Scientist: What surface does this minibinder cover on its target, the ficolin-2-like protein of Rhopilema esculentum? Here are the sequences.

Target: MTTKGGGWTIIQRRVNNDFDFHRNWNDYKTGFGNALGNFWLGLEAIHQFTKDGVVTLRVELKRDDGKSGYAEYRGFKIGDESSKYRLTLGNFSDNGVGNAMADNDGMKFSTKDQDNDVVSFSCAQDWEGGWWYHSCFRANLNNGFYSSVKGHPDFEMPKRMSWKTWSGNFGDITFSEMKLKTVD

Starting binder: QSEEDEEELEKLSDILWQLQQDAFRVIRMIENGKKDGSASPEAIKNLEKVLRILLQMIRVIRAMIKARQ

Here is the predicted structure of the unmutated complex.
């Protein structure tokens, strides 16, 4: 699939909230979903793509108010499994969505059955998705739908696809796509 | 001025975000503790006190943000 400049490899997509991202380590390692819909490529494939050379990560977002935006990270890579697929973001640029992944830079990947975050509890179990959690996130495109916090009207949780600098008070993200391209 | 107001709003927004994540964590602890019986009634009562405090702090921070917009 090509969007801008051609040659993009999709690594994550969410087109709705009807797909389960609350997966175990092995599923996140090997990949899951449907390449035509909700999709996660797999951490091992992402590692192989990014381990050599310079790679740009592009994140495409759409909001329920009809607006679209993007963020790019030049120099994106993740480490191998022994590093717990540790994230390196690289140089940020955008069209106004903000650098919501900044706190995830340098973090290990965590899933419901493997807690590698920086707190004593599991962010992945709480937020029902695999991600590079800190304590826990400002961006999380894999978080599960957690509607059971209803009944707390003074409290609004991040919607499923969270990008703090652009979602929540600004509208709900209804589409996300993460994709990689090598930089020559 | 305008730069100082933007910086203050960003700081308040970060505080709000962290308080919201803390409140979510406490809600999950209460729900899981009740569901699987892993938390005593006393522990649940203490967590509910913490949640009430967090929700009040969230209301204050939201008001501070609104006042600066």
């Amino acid at each position: 699939m090509t969007t801008k400049g051609g040659g993009w490899t999709i690594i994550q997509r969410r087109v709705n909230n009807d797909f389960d991202f609350h997966r175990n380590w092995n599923d996140y390692k090997t990949g899951f979903g449907n390449a035509l819909g909700n999709f996660w490529l797999g951490l091992e494939a992402i590692h192989q793509f990014t381990k050599d050379g310079v790679v740009t990560l592009r994140v495409e977002l759409k909001r329920d108010d009809g607006k679209s935006g993007y963020a790019e990270y030049r120099g994106f890579k993740i480490g191998d499994e022994s590093s717990k697929y540790r994230l390196t973001l690289g140089n940020f640029s955008d069209n106004g969505v903000g650098n919501a992944m900044a706190d995830n830079d340098g973090m290990k990947f965590s899933t419901k059955d493997q807690d590698n975050d920086v707190v004593s509890f599991s962010c992945a179990q709480d937020w029902e998705g695999g991600w590079w959690y800190h304590s826990c996130f400002r961006a999380n495109l894999n978080n599960g739908f957690y509607s059971s916090v209803k009944g707390h009207p003074d409290f609004e949780m991040p919607k499923r696809m969270s990008w703090k600098t652009w979602s929540g008070n600004f509208g709900d993200i209804t589409f996300s796509e993460m994709k990689l391209k090598t930089v020559d | 001025q305008s730069e100082e107001d933007e910086e203050e709003l960003e700081k308040l927004s970060d505080i709000l975000w962290q308080l919201q994540q803390d409140a979510f964590r406490v809600i999950r602890m209460i729900e899981n503790g009740k569901k699987d019986g892993s938390a005593s009634p006393e522990a649940i009562k203490n967590l509910e006190k913490v949640l009430r405090i967090l929700l009040q702090m969230i209301r204050v921070i939201r008001a501070m943000i609104k006042a600066r917009q």

Colleague: Mostly loops, with some short helical stretches. The target's aromatic W127, F137, Y146 and F155 lie among charged residues such as D126, E128 and K164. Binder helix 1 runs across this patch, and helix 2 meets the loop holding H152 and F155. Residues numbered above 100 are the target's, and the rest are the binder's. Each swap's effect is inferred from a computed model of the interface, so neither structures nor outcomes are measured.

Scientist: The first trial swaps R to K at position 28, in helix 1. The arginine forms a salt bridge with E128, hydrogen-bonds to the Q125 backbone and rests against D126 and Y146. Is that a predicted upgrade or downgrade?

Colleague: Neither; a sideways move. Lysine keeps E128 and D126, gives up Q125 and Y146, and hydrogen-bonds to S148, while the binder's Q21 loses its bond to C136. The trades seem to cancel. The starting design remains the incumbent, our best so far.

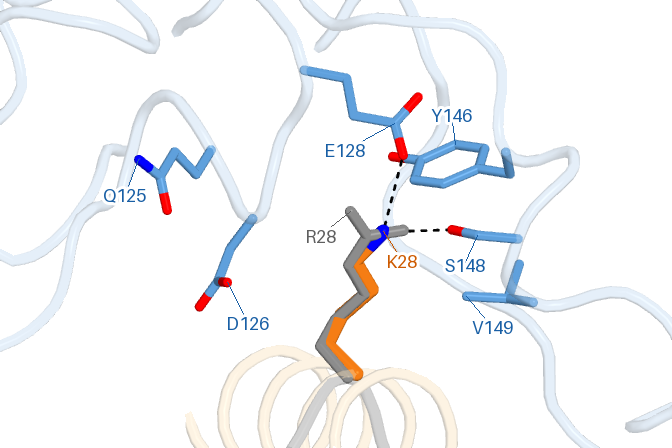
R to K at position 28 near D126, E128 and S148, with the old side chain gray, the new one orange and target residues blue. Throughout, dashed lines are the polar contacts of just the one model drawn; the text follows the consensus of the predictions, so the two can differ.

Scientist: Next is F to I at position 24, in helix 1, where the ring nestles among D126, W127, Y146, V149, F155 and M157. Is the variant predicted to be a poorer binder?

Colleague: No, an equivalent one, so the incumbent stays. Isoleucine retains W127, F155 and M157 and adds F145. A branched hydrophobic group apparently does enough here.

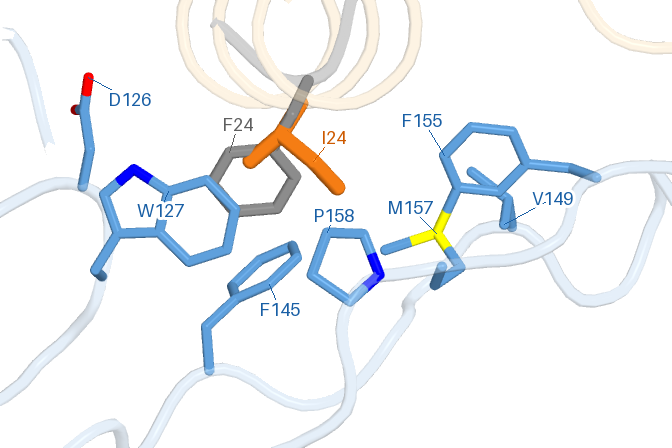
F to I at position 24, with the target's W127, F145, F155 and M157.

Scientist: And F to Y at position 24, among those same neighbors? Does predicted affinity rise or fall?

Colleague: It stays about level, and phenylalanine remains. Tyrosine lies against W127, Y146 and F155, and its hydroxyl finds no steady hydrogen bond to the target. The site seems to accept various large, mostly nonpolar shapes.

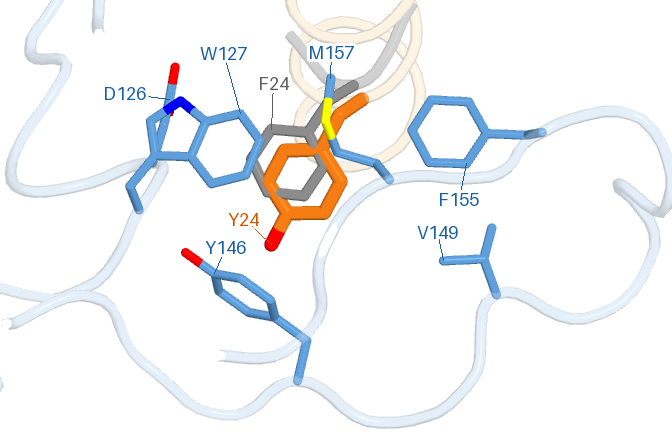
F to Y at position 24, with the target's W127, Y146 and F155.

Scientist: Take R to M at position 25, in helix 1. The arginine leans on F121. Upgrade or downgrade in the prediction?

Colleague: A downgrade, and it is dropped. The model cannot place this binder reliably, so there are no contacts to read. With acidic D126 nearby, the position may prefer a polar side chain.

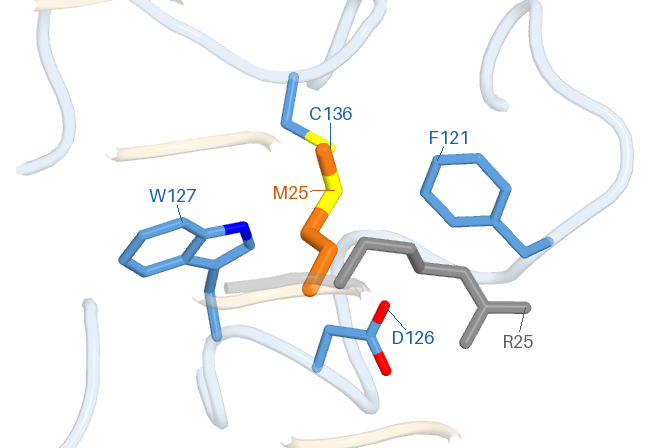
R to M at position 25, with the target's F121 and D126.

Scientist: This trial combines D to Q at position 14 with R to F at position 28. The aspartate, in helix 1, forms salt bridges with R138 and K164, and the arginine pairs with E128. Is a poorer binder expected?

Colleague: No, a comparable one is, and neither swap is kept. Q14 has no lasting contact, while F28 lies against D126, E128 and V149. The binder's W17 gains F170, and I27 trades V149 for M157. New packing may offset the lost salt bridges, though the swaps cannot be judged separately.

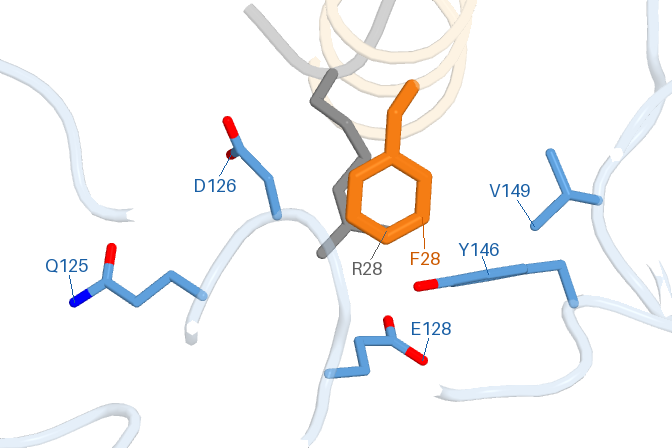
R to F at position 28, with the target's D126, E128 and V149.

Scientist: What about R to E at position 28, again replacing the partner of E128? Does it gain or lose predicted affinity?

Colleague: It loses, with no dependable placement of the binder, so arginine stays. Glutamate is probably repelled by D126 and E128. That fits the tolerance of lysine and, in the paired swap, of uncharged phenylalanine.

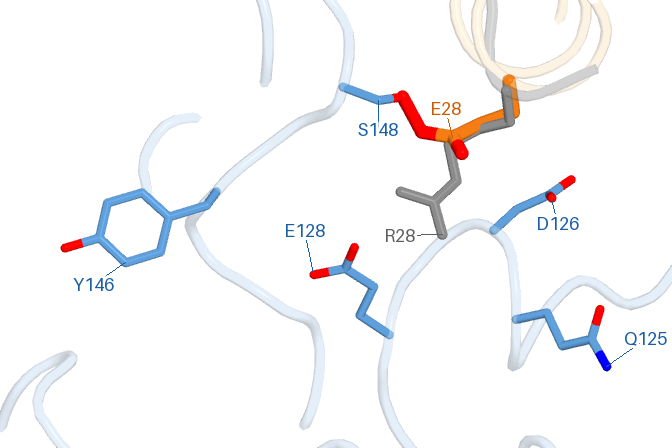
R to E at position 28, with the target's D126 and E128.

Scientist: In helix 2 we have L to F at position 55. The leucine touches F155. Is the modelled binding upgraded or downgraded?

Colleague: Upgraded, and this becomes the incumbent. The ring reaches H152 and D154 as well as F155. The binder's W17 and Q20 also gain F170, though F24 leaves D126. A broader, flat side chain probably covers this loop more fully.

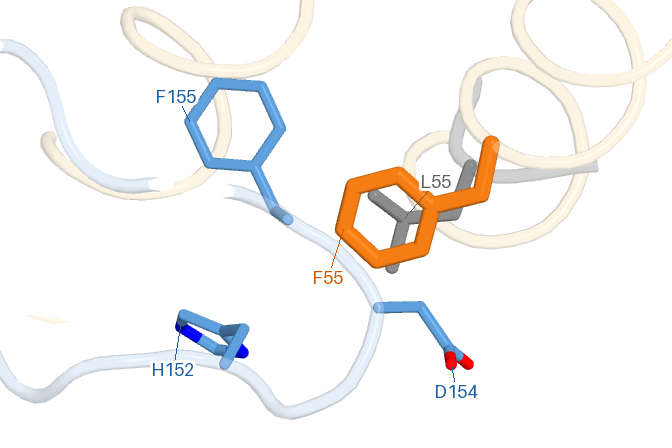
L to F at position 55, with the target's H152, D154 and F155.

Scientist: Then Q to K at position 20, in helix 1. The glutamine hydrogen-bonds to N169 and sits against it and F170. Is the variant predicted to bind more poorly?

Colleague: No, better, and it takes over as incumbent. Lysine keeps only F170, so its own contacts don't explain the gain. Elsewhere W17 picks up S162, I27 meets G151, and E31 hydrogen-bonds to the K150 backbone, suggesting that the helix settles differently.

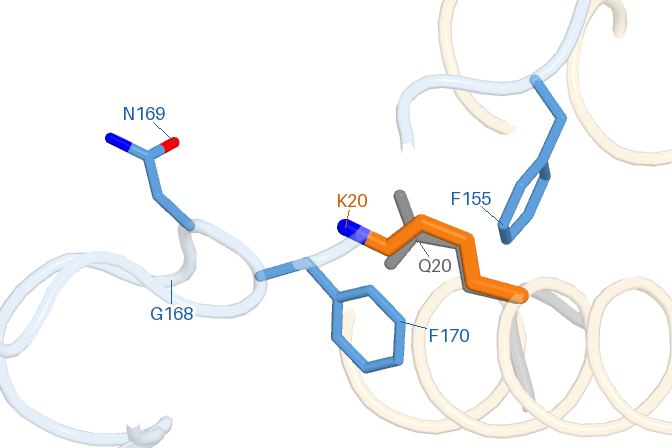
Q to K at position 20, with the target's N169 and F170.

Scientist: Consider A to H at position 23, in helix 1, where the methyl group meets F155. Is affinity expected to go up or down?

Colleague: Far down, so alanine stays. Histidine still touches F155, and the binder's R62 gains a salt bridge with E156, but I27 loses G151 and E31 loses K150. The larger side chain likely wedges the helix away from that loop.

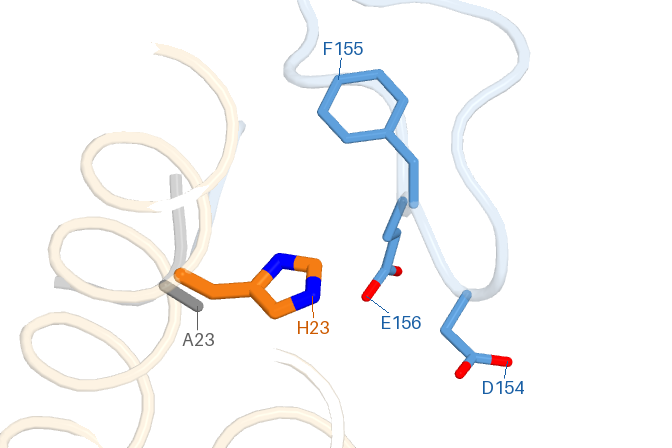
A to H at position 23, with the target's D154, F155 and E156.

Scientist: Another trial pairs S to F at position 13 with W to T at position 17, both in helix 1. The serine hydrogen-bonds to K164. The tryptophan bonds to the F137 backbone and contacts F137, R138, S162, K164, N169 and F170. A predicted upgrade or downgrade?

Colleague: A large downgrade. No trustworthy complex emerges, and both swaps are discarded. Threonine could hardly cover what tryptophan does, and phenylalanine cannot make serine's hydrogen bond, but either change or both could be responsible.

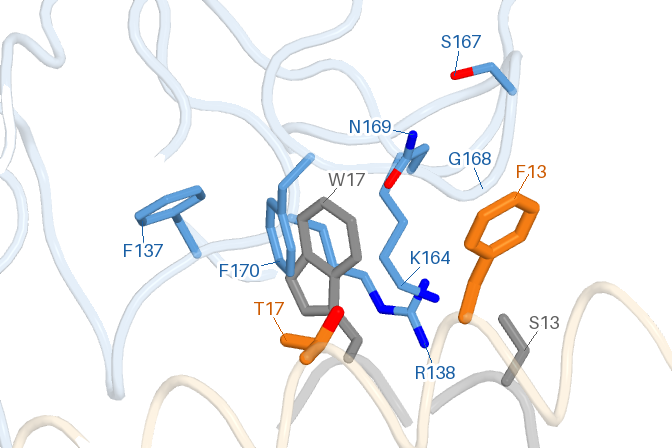
W to T at position 17 and S to F at position 13, with the target's F137, R138, K164 and F170.

Scientist: How about K to R at position 11, a helix 1 residue with no regular target contact? Is that a poorer binder in the model?

Colleague: No, an equivalent one, and lysine stays. Arginine also remains clear of the target and carries the same charge, which probably explains why little changes.

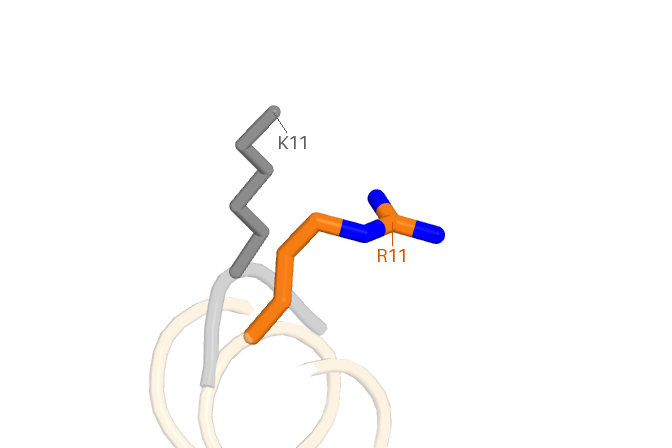
K to R at position 11, with no target residue close enough to draw.

Scientist: Now Q to R at position 18 comes with I to M at position 27, both in helix 1. The glutamine hydrogen-bonds to the S135 backbone, and the isoleucine fits against G151, H152 and F155. Does the pair lose or gain predicted affinity?

Colleague: It loses, and the incumbent stands. R18 only grazes S135, and M27 contacts V149 and F155 but leaves G151 and H152. E31 loses V149 and its bonds to the K150 and G151 backbones. Fresh contacts of K20 with F155 and F24 with V149 apparently don't compensate. Neither swap can be singled out.

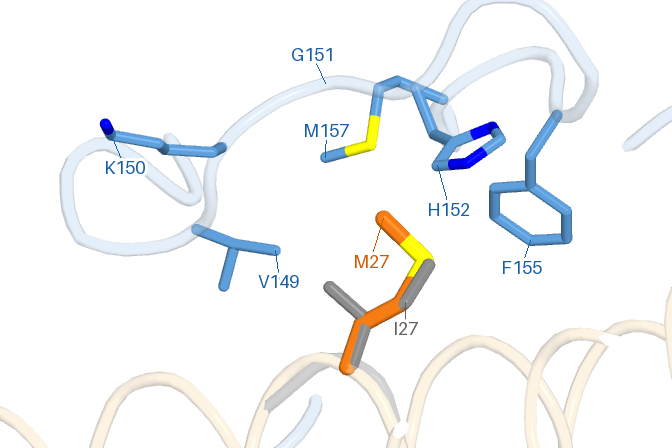
I to M at position 27, with the target's V149, G151, H152 and F155.

Scientist: Next come R to H at position 25, whose arginine rests on F121, and I to M at position 65, a helix 2 residue that stays off the target. Upgrade or downgrade for computed binding?

Colleague: An upgrade, and both enter the incumbent. Histidine keeps F121 and adds packing and a hydrogen bond with D126, while M65 makes no steady contact. A polar ring plausibly suits these aromatic and acidic neighbors in a way methionine at 25 does not. Still, the gain belongs to the pair.

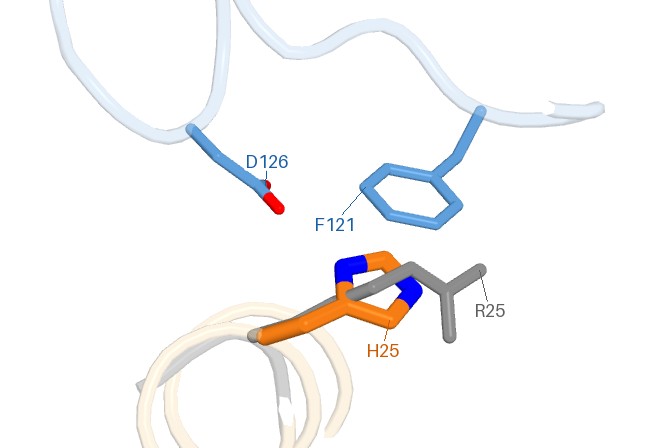
R to H at position 25, with the target's F121 and D126.

Scientist: Take K to I at position 20 with F to W at position 24. The lysine now just brushes F155, G168 and F170, and the phenylalanine sits against W127, Y146, F155 and M157. Is the result predicted to be a poorer binder?

Colleague: No, about equal, so neither is adopted. I20 settles against F155 and F170. W24 keeps the old neighbors, adds D126 and V149, and hydrogen-bonds to the D126 backbone. The added contacts bring no clear benefit, perhaps because the site is already adequately filled.

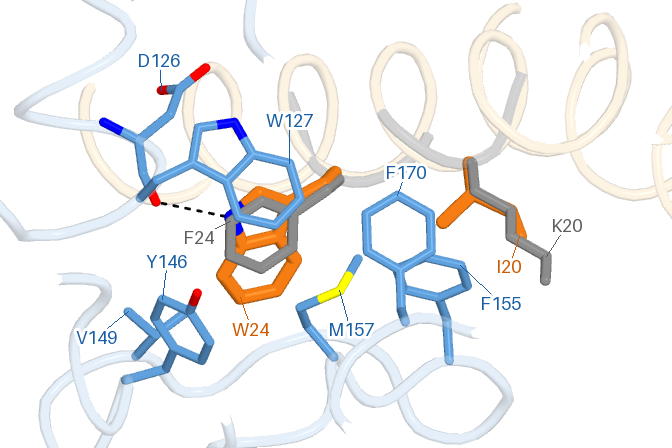
F to W at position 24 and K to I at position 20, with the target's D126, W127, F155 and F170.

Scientist: And L to V at position 51, in helix 2, where leucine lies against H152? Does predicted affinity rise or fall?

Colleague: It falls, and leucine stays. Valine hardly reaches H152, while I27 and E31 lose G151 and E31 no longer rests against K150. Leucine's extra length probably helps hold that loop against the binder.

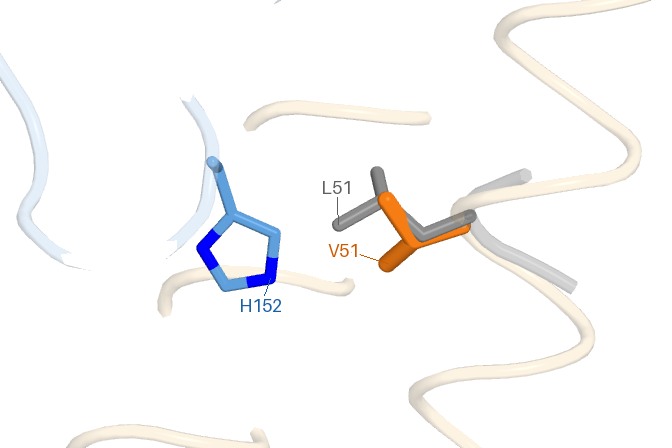
L to V at position 51, with the target's H152.

Scientist: Which design is best overall?

Colleague: The one with L to F at position 55, Q to K at position 20, R to H at position 25 and I to M at position 65. It is predicted to bind far better than the start, and its interface is modelled with confidence.

Final binder: QSEEDEEELEKLSDILWQLKQDAFHVIRMIENGKKDGSASPEAIKNLEKVLRILFQMIRVIRAMMKARQ

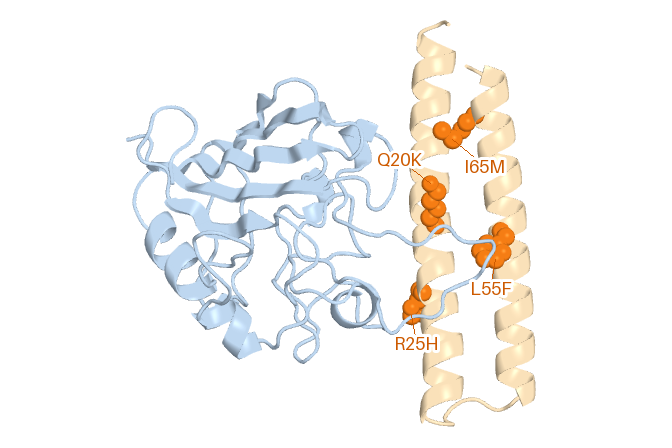
The whole final complex, with the target pale blue, the binder pale orange and side chains that differ from the start as orange spheres.

Scientist: So what does this target want from a binder?

Colleague: The predictions favor close coverage of the loop from K150 to F155: a small residue at binder position 23, leucine's reach at 51 and an aromatic ring at 55. I27 packs alongside them, and E31 bonds to the loop's backbone. Position 24 sits among the target's aromatics and accepts several large hydrophobic side chains.

Further along, W17 covers the patch around F137, with S13, Q18 and Q21 supplying hydrogen bonds, though none of these is changed on its own. Lysine is favored over glutamine at 20, for unclear reasons. Position 25 appears to want a polar group that can also rest on F121, such as histidine.

The predictions disfavor bulk at 23, methionine at 25, negative charge at 28 and a shorter side chain at 51. They also warn against the paired swaps that disturb 13 and 17, or 18 and 27.